# Substitutions in a nanobody against a YbgC/FadM family thioesterase

The starting design was a nanobody modelled against strands and adjoining loops of a YbgC/FadM family acyl-CoA thioesterase from Alphaproteobacteria. All structures and effects on binding were computed rather than measured. Numbering runs sequentially along each chain.

Target: MKNHSMNIRVYYEDTDLGGVVYYANYLRFIERARSEWIREIGIDQIKMRDDEKIIFVVTKLKADYLVPASFDDVLTIASKIKVVSPVRAYFYQNIYRGEELLFKAEVCSSNTHC

Starting nanobody: EVQLVESGGGLVKPGGSLRLSCAASGFTVGDRLMAWFRQAPGKEREFVSAIYFPNITYYADSVKGRFTISRDNAKNSLYLQMNSLRAEDTAVYYCAAVDTIDFSRDPRYFDVWGQGTLVTVSS

This is the structural model for those sequences.
């Protein structure tokens, strides 16, 4: 499986006083999407850490903030993975409101530096 | 082998409808940016419509409201429903694909192409 999507709703806890998503919370949204994807393909991250002594960490992130998301928006998080080695993978993650692209990210995940 | 095969082209009167199909093999249509382009005689290939994962659609201004792109993952096929056809819609229609999460309307960005199906809109 090379692609994944999920929907989330923006709640007040995700926004500032103006009802716009605080910029750092986009990173929480895409992390949640990556975690849910890994769970859906049957990988237990805790068991992998404890039994196989393997952990993956984000070592680099590039993000473009294109259009703000607001309270009560329903966002679609679309994710694609490119595995470049046994220890390095890139996630390409876009956030949409309907068909409008709001946010783009490239996330390097590795047990070594990218 | 990665392949795209278009079908459904033909002769239709102005105001009529036609449905194009594009059968894919060697990859899953739901995983790629899939697009329709068209090329009229003497003109450059132009963007018509695209559908992208998970289900984002784009349309050229000239076809918005008249054309509908869709796909059927079970049949691994892409479709273009063309309504209210006009003489200027006459062209060879091409199905194209590229493995990306991003949108593009530039034909040079696409690396898999079908052979095309001719649509003629004439009285």
């Amino acid at each position: 499986m090379k692609n994944h999507s999920m929907n989330i709703r923006v709640y007040y806890e995700d926004t500032d006083l103006g009802g716009v998503v605080y910029y750092a919370n986009y990173l929480r949204f895409i992390e949640r999407a990556r975690s849910e994807w890994i769970r859906e393909i049957g990988i237990d991250q805790i068991k992998m850490r404890d039994d196989e002594k393997i952990i993956f960490v984000v070592t680099k992130l590039k993000a473009d903030y294109l259009v703000p998301a607001s309270f009560d928006d329903v966002l679609t998080i679309a994710s694609k993975i490119k595995v470049v080695s046994p220890v390095r993978a890139y996630f390409y993650q876009n956030i949409y409101r309907g068909e409008e692209l709001l946010f783009k990210a490239e996330v390097c995940s590795s047990n070594t530096h990218c | 082998e990665v392949q795209l095969v278009e079908s459904g082209g033909g002769l239709v009167k102005p105001g009529g409808s036609l449905r194009l199909s594009c059968a894919a093999s060697g990859f899953t249509v739901g995983d790629r940016l899939m697009a329709w382009f068209r090329q009229a005689p003497g003109k450059e290939r132009e963007f018509v419509s695209a559908i992208y994962f998970p289900n984002i659609t784009y349309y050229a201004d000239s076809v918005k409201g008249r054309f509908t792109i869709s796909r059927d993952n079970a049949k691994n096929s892409l479709y273009l429903q063309m309504n209210s056809l006009r003489a200027e819609d006459t062209a060879v229609y091409y199905c194209a694909a590229v493995d990306t999460i991003d949108f593009s309307r530039d034909p040079r960005y696409f690396d898999v192409w079908g052979q095309g199906t001719l649509v003629t809109v004439s009285s």

In CDR3, I101 lay against target A78, S79, K80, Y92 and N94, while D99 and D102 formed salt bridges with target K80 and K104, respectively. In CDR2, F53 and P54 together covered target N3, H4, S5, T76 and A78, I56 rested on target Y96 and E99, and T57 hydrogen-bonded to that glutamate. In CDR1, D31 made a backbone hydrogen bond with target N3.

1. D102Y replaced the CDR3 aspartate paired with target K104. It was predicted to diminish binding, so the starting design remained the running best. The mutant could not be placed reliably, perhaps because a neutral ring cannot form the salt bridge.

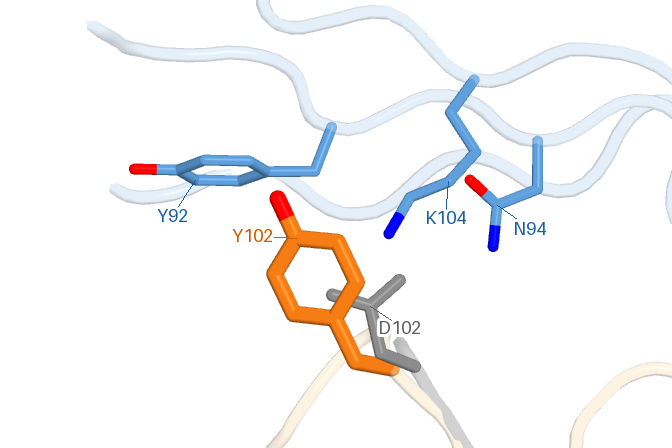
D102Y overlaid on the earlier pose, with the old side chain gray, the new one orange, and target Y92, N94 and K104 blue. Only one of the repeated predictions is pictured each time, with dashes for its possible hydrogen bonds; only those that persist from model to model count as bonds in the text.

2. F103L altered a CDR3 residue with no consistent target contact. The substitution was predicted to boost binding and was carried forward. The nanobody shifted, and L103 met target Y96 through packing and a backbone hydrogen bond, while CDR2 rearranged its contacts. The smaller side chain may have fitted where the ring could not.

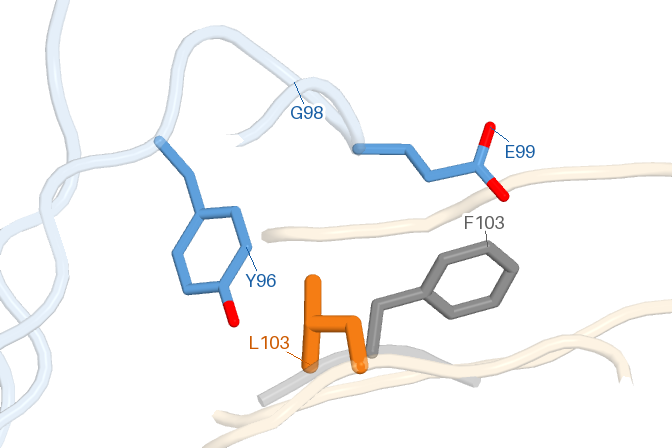
F103L near target Y96, G98 and E99, with the old binder overlaid on the new pose.

3. L33S/T57I changed one residue each in CDR1 and CDR2, neither in steady contact with the target in the running best. Predicted to boost binding, the pair was kept. S33 made no lasting contact and I57 only grazed target E99, but binder F53 regained packing against target N3, H4 and S5. Neither substitution could be credited alone.

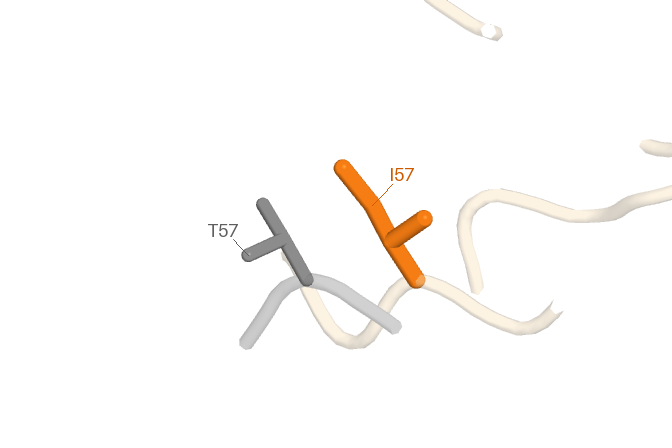
T57I, with no target residue close enough to draw.

4. I101L reshaped the CDR3 residue that now touched target N3, A78 to K80 and Y92 to N94. The mutant was set aside because its predicted binding diminished. Leucine lost target N3, Q93 and a backbone hydrogen bond to target Y96, and binder D99 and D102 lost hydrogen bonds too. Isoleucine's branch near the backbone probably suited this surface better.

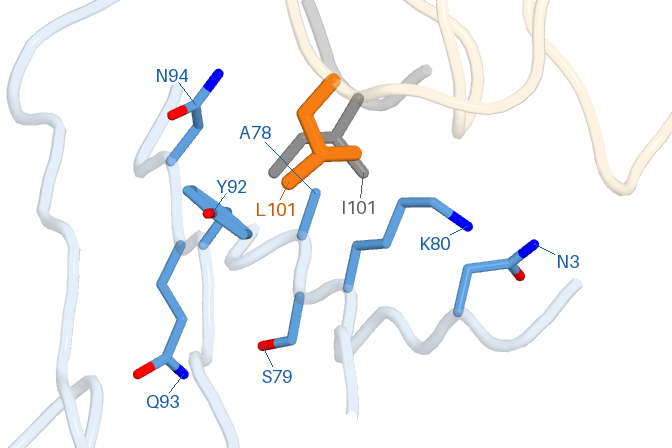
I101L among target N3, A78 to K80 and Y92 to N94.

5. P54N removed the CDR2 proline resting on target S5 and T76. This was predicted to diminish binding sharply, and proline stayed. No dependable pose emerged. The ring likely supplied both nonpolar contact and a backbone constraint that asparagine lacked.

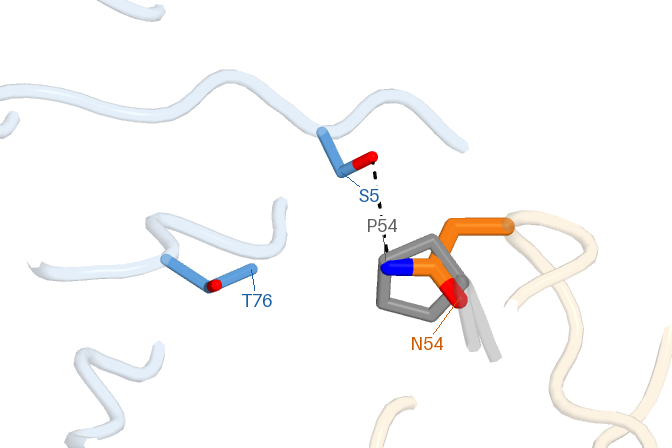
P54N beside target S5 and T76.

6. D99Q exchanged the CDR3 aspartate that hydrogen-bonded to target N3 and formed a salt bridge with target K80. Predicted binding was greatly diminished, leaving the running best unchanged. The mutant's placement was uncertain. Glutamine can still hydrogen-bond, which suggested that aspartate's charge or shorter reach mattered.

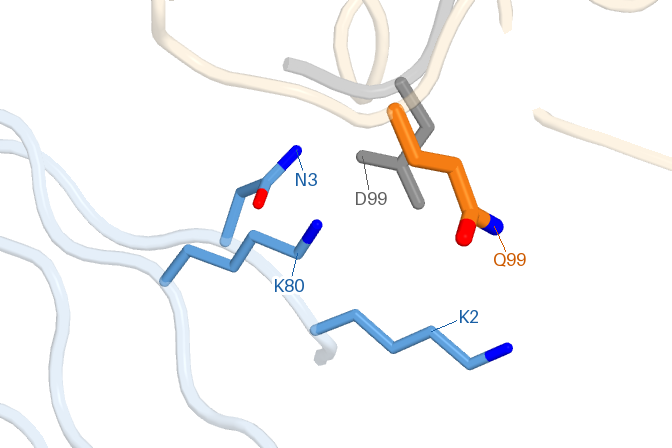
D99Q with target K2, N3 and K80.

7. Y58N replaced a CDR2 tyrosine lying against target E99. It was predicted to boost binding and joined the running best. Asparagine preserved that contact and added a hydrogen bond, its amide plausibly being better placed to donate to the glutamate.

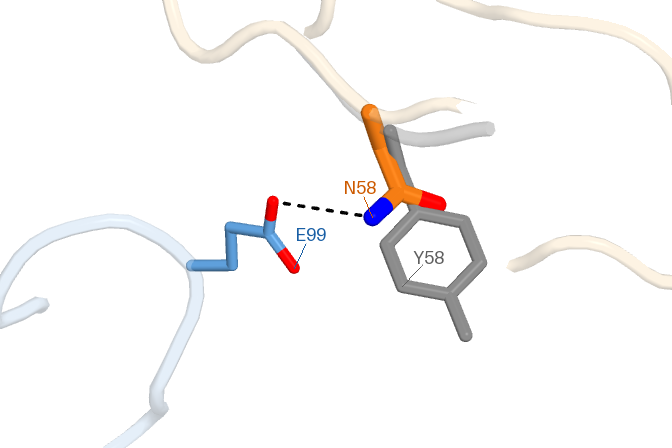
Y58N next to target E99.

8. D31Y put an aromatic ring where a CDR1 aspartate touched target K2. The substitution was predicted to diminish binding strongly and was dropped. Y31 made a backbone hydrogen bond to target N3 instead, and binder I101 lost its contact with that asparagine. Removing a negative charge beside the lysine may have contributed.

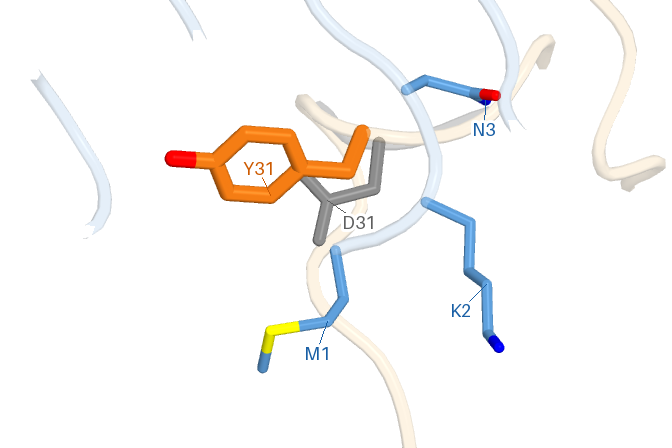
D31Y near target M1, K2 and N3.

9. I56V trimmed one carbon from the CDR2 side chain resting on target Y96 and E99. Binding was predicted to diminish steeply, so isoleucine was retained. No trustworthy pose was found; valine may have been too short to fill the space against the target tyrosine.

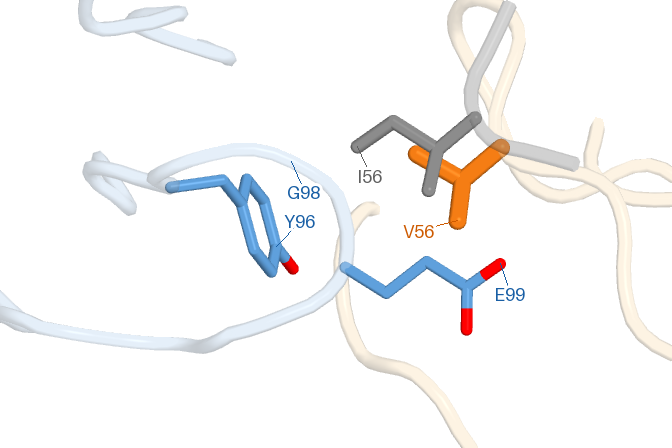
I56V beside target Y96, G98 and E99.

10. D99A/I101S changed both the partner of target K80 and N3 and the isoleucine spanning the target strands around A78 and Y92. Together they were predicted to diminish binding severely and were discarded. The pose was unresolved. Lost charge and lost nonpolar bulk were both plausible causes, but could not be separated.

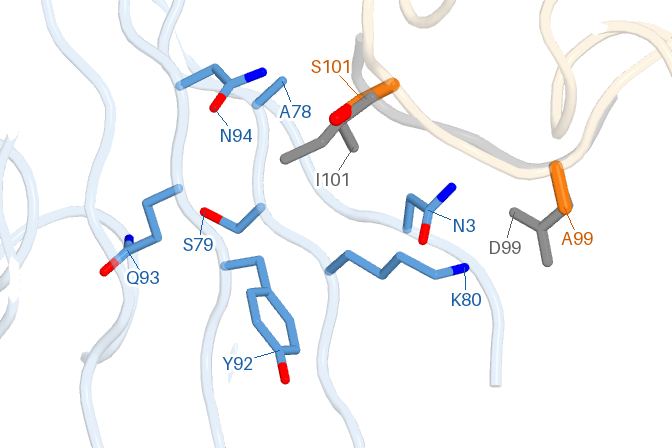
D99A/I101S overlaid on the earlier pose, with target N3, A78 to K80 and Y92 to N94.

11. I101L was tried again, now alongside binder N58, with isoleucine touching the same target residues as before. This time it was predicted to diminish binding greatly, and isoleucine stayed. Leucine held the backbone hydrogen bonds to target N94 and Y96 but again lost target N3 and Q93, while binder D102 again lost its bond to target N94. The shared losses pointed to side-chain shape.

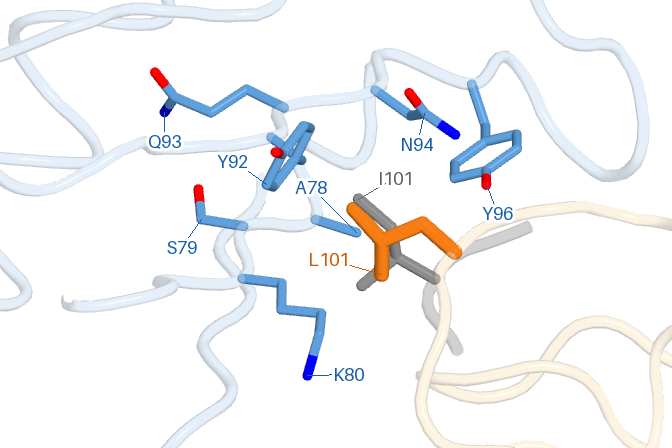
I101L among target A78 to K80, Y92 to N94 and Y96.

12. S104P replaced a CDR3 serine that had no persistent contact with the target. A predicted boost in binding made this mutant the running best. Proline had no steady contact either, so direct contacts did not explain the gain. It may have stiffened the loop in a useful shape.

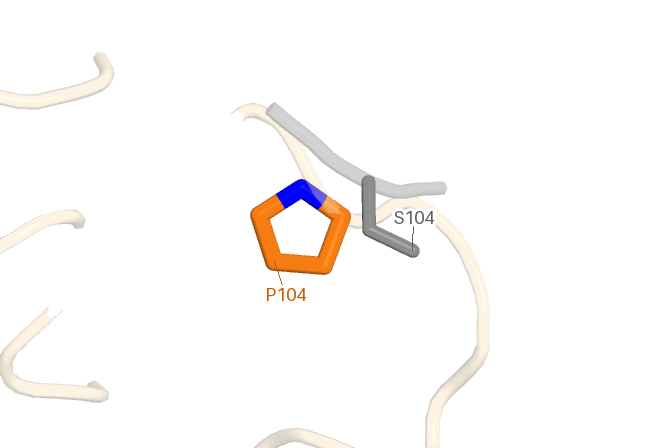
S104P, with no target residue near enough to show.

13. T100Y enlarged a CDR3 residue that only brushed target N3. It was predicted to diminish binding considerably and was not kept. Tyrosine found no stable contact, and binder D31 lost a salt bridge with target K2. The added bulk perhaps disturbed how the loops sat.

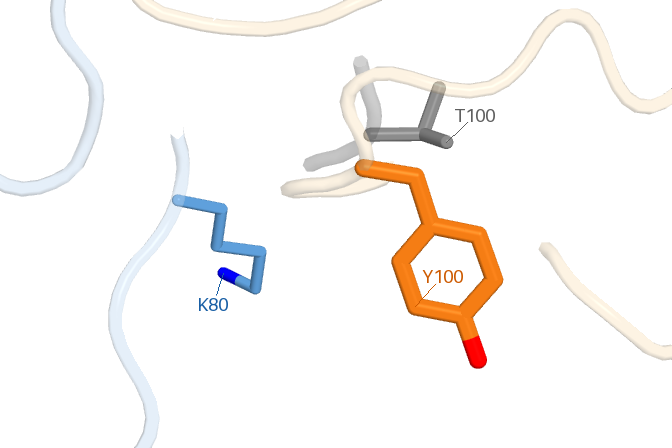
T100Y near target K80.

14. I56L/D99Y altered the CDR2 contact with target Y96 and E99 together with the CDR3 link to target N3 and K80. With its predicted binding heavily diminished, the mutant was passed over. It had no reliable pose. Losing the salt bridge was a likely factor, as with D99Q, while the effect of I56L remained unknown.

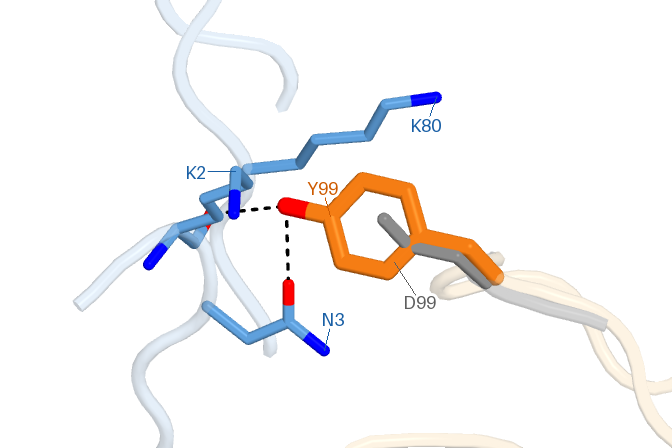
D99Y with target K2, N3 and K80.

15. D99P/D102L replaced both CDR3 aspartates that paired with target K80 and K104 and hydrogen-bonded to target N3 and N94. The combination was predicted to diminish binding drastically, and the running best stood. The mutant could not be positioned with confidence, plausibly because nonpolar residues offered the lysines no countercharge. Proline may also have bent the loop.

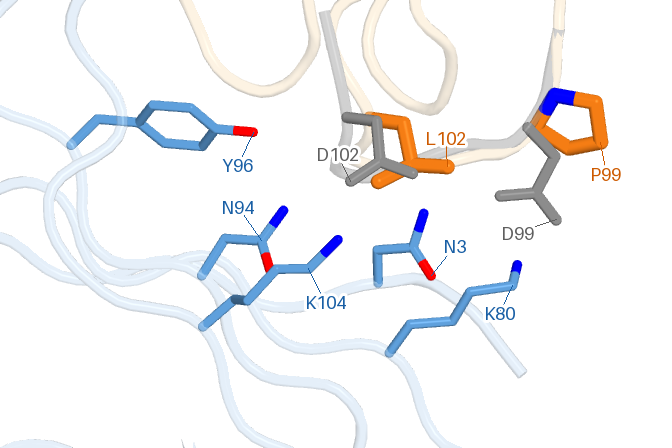
D99P/D102L overlaid on the earlier pose, with target N3, K80, N94, Y96 and K104.

16. D102L/L103Y exchanged the aspartate engaging target N94 and K104 and the leucine lying on target Y96 and E99. Predicted to diminish binding by a wide margin, the pair was left out. No convincing pose emerged. The missing charge, the return of an aromatic ring at binder position 103, or both could have been responsible.

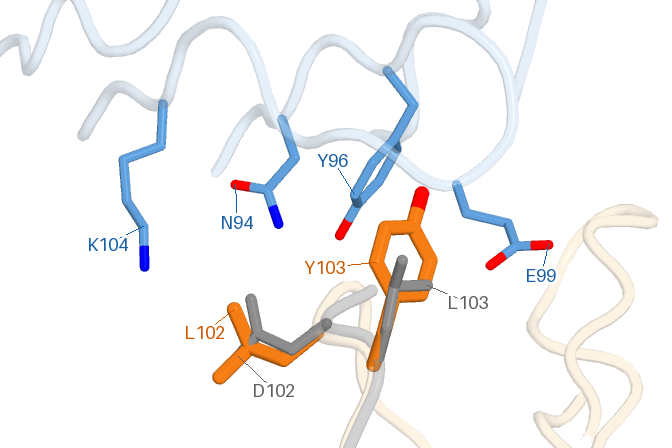
D102L/L103Y overlaid on the earlier pose, with target N94, Y96, E99 and K104.

The best design overall was mutant 12, carrying L33S/T57I/Y58N/F103L/S104P. Together these substitutions were predicted to boost binding greatly over the start, and the interface was modelled with confidence.

Final nanobody: EVQLVESGGGLVKPGGSLRLSCAASGFTVGDRSMAWFRQAPGKEREFVSAIYFPNIINYADSVKGRFTISRDNAKNSLYLQMNSLRAEDTAVYYCAAVDTIDLPRDPRYFDVWGQGTLVTVSS

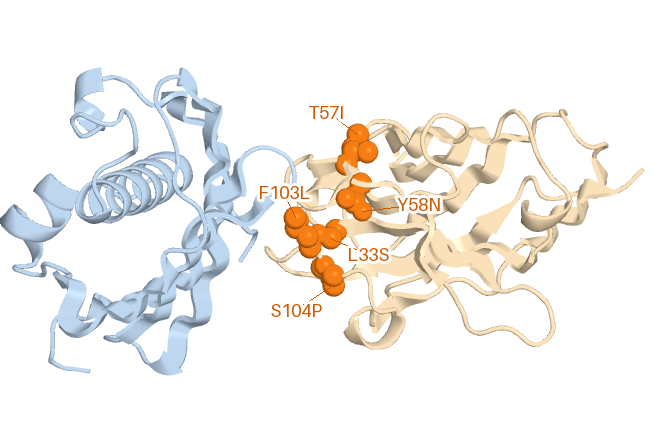
The final complex, with the target pale blue, the binder pale orange and the side chains that differ from the start as orange spheres.

Against this target, the predictions favored a closely fitted nonpolar centre bordered by acids. In CDR3, that meant isoleucine at 101 across the target strands, with aspartates at 99 and 102 facing target K80 and K104. In CDR1, aspartate at 31 complemented target K2. Around target Y96 and E99, the preferred binder residues were the aliphatic I56 and L103 and the small hydrogen-bonding N58. Binder P54 and F53, the latter never varied, covered the patch around target S5, and proline was favored at binder position 104 without steady contact.

The predictions argued against removing those acids or P54, and against aromatic rings at binder positions 31, 58, 100, 102 and 103. Even the conservative I56V and I101L were disfavored, suggesting that this surface called for particular side-chain shapes as well as hydrophobicity.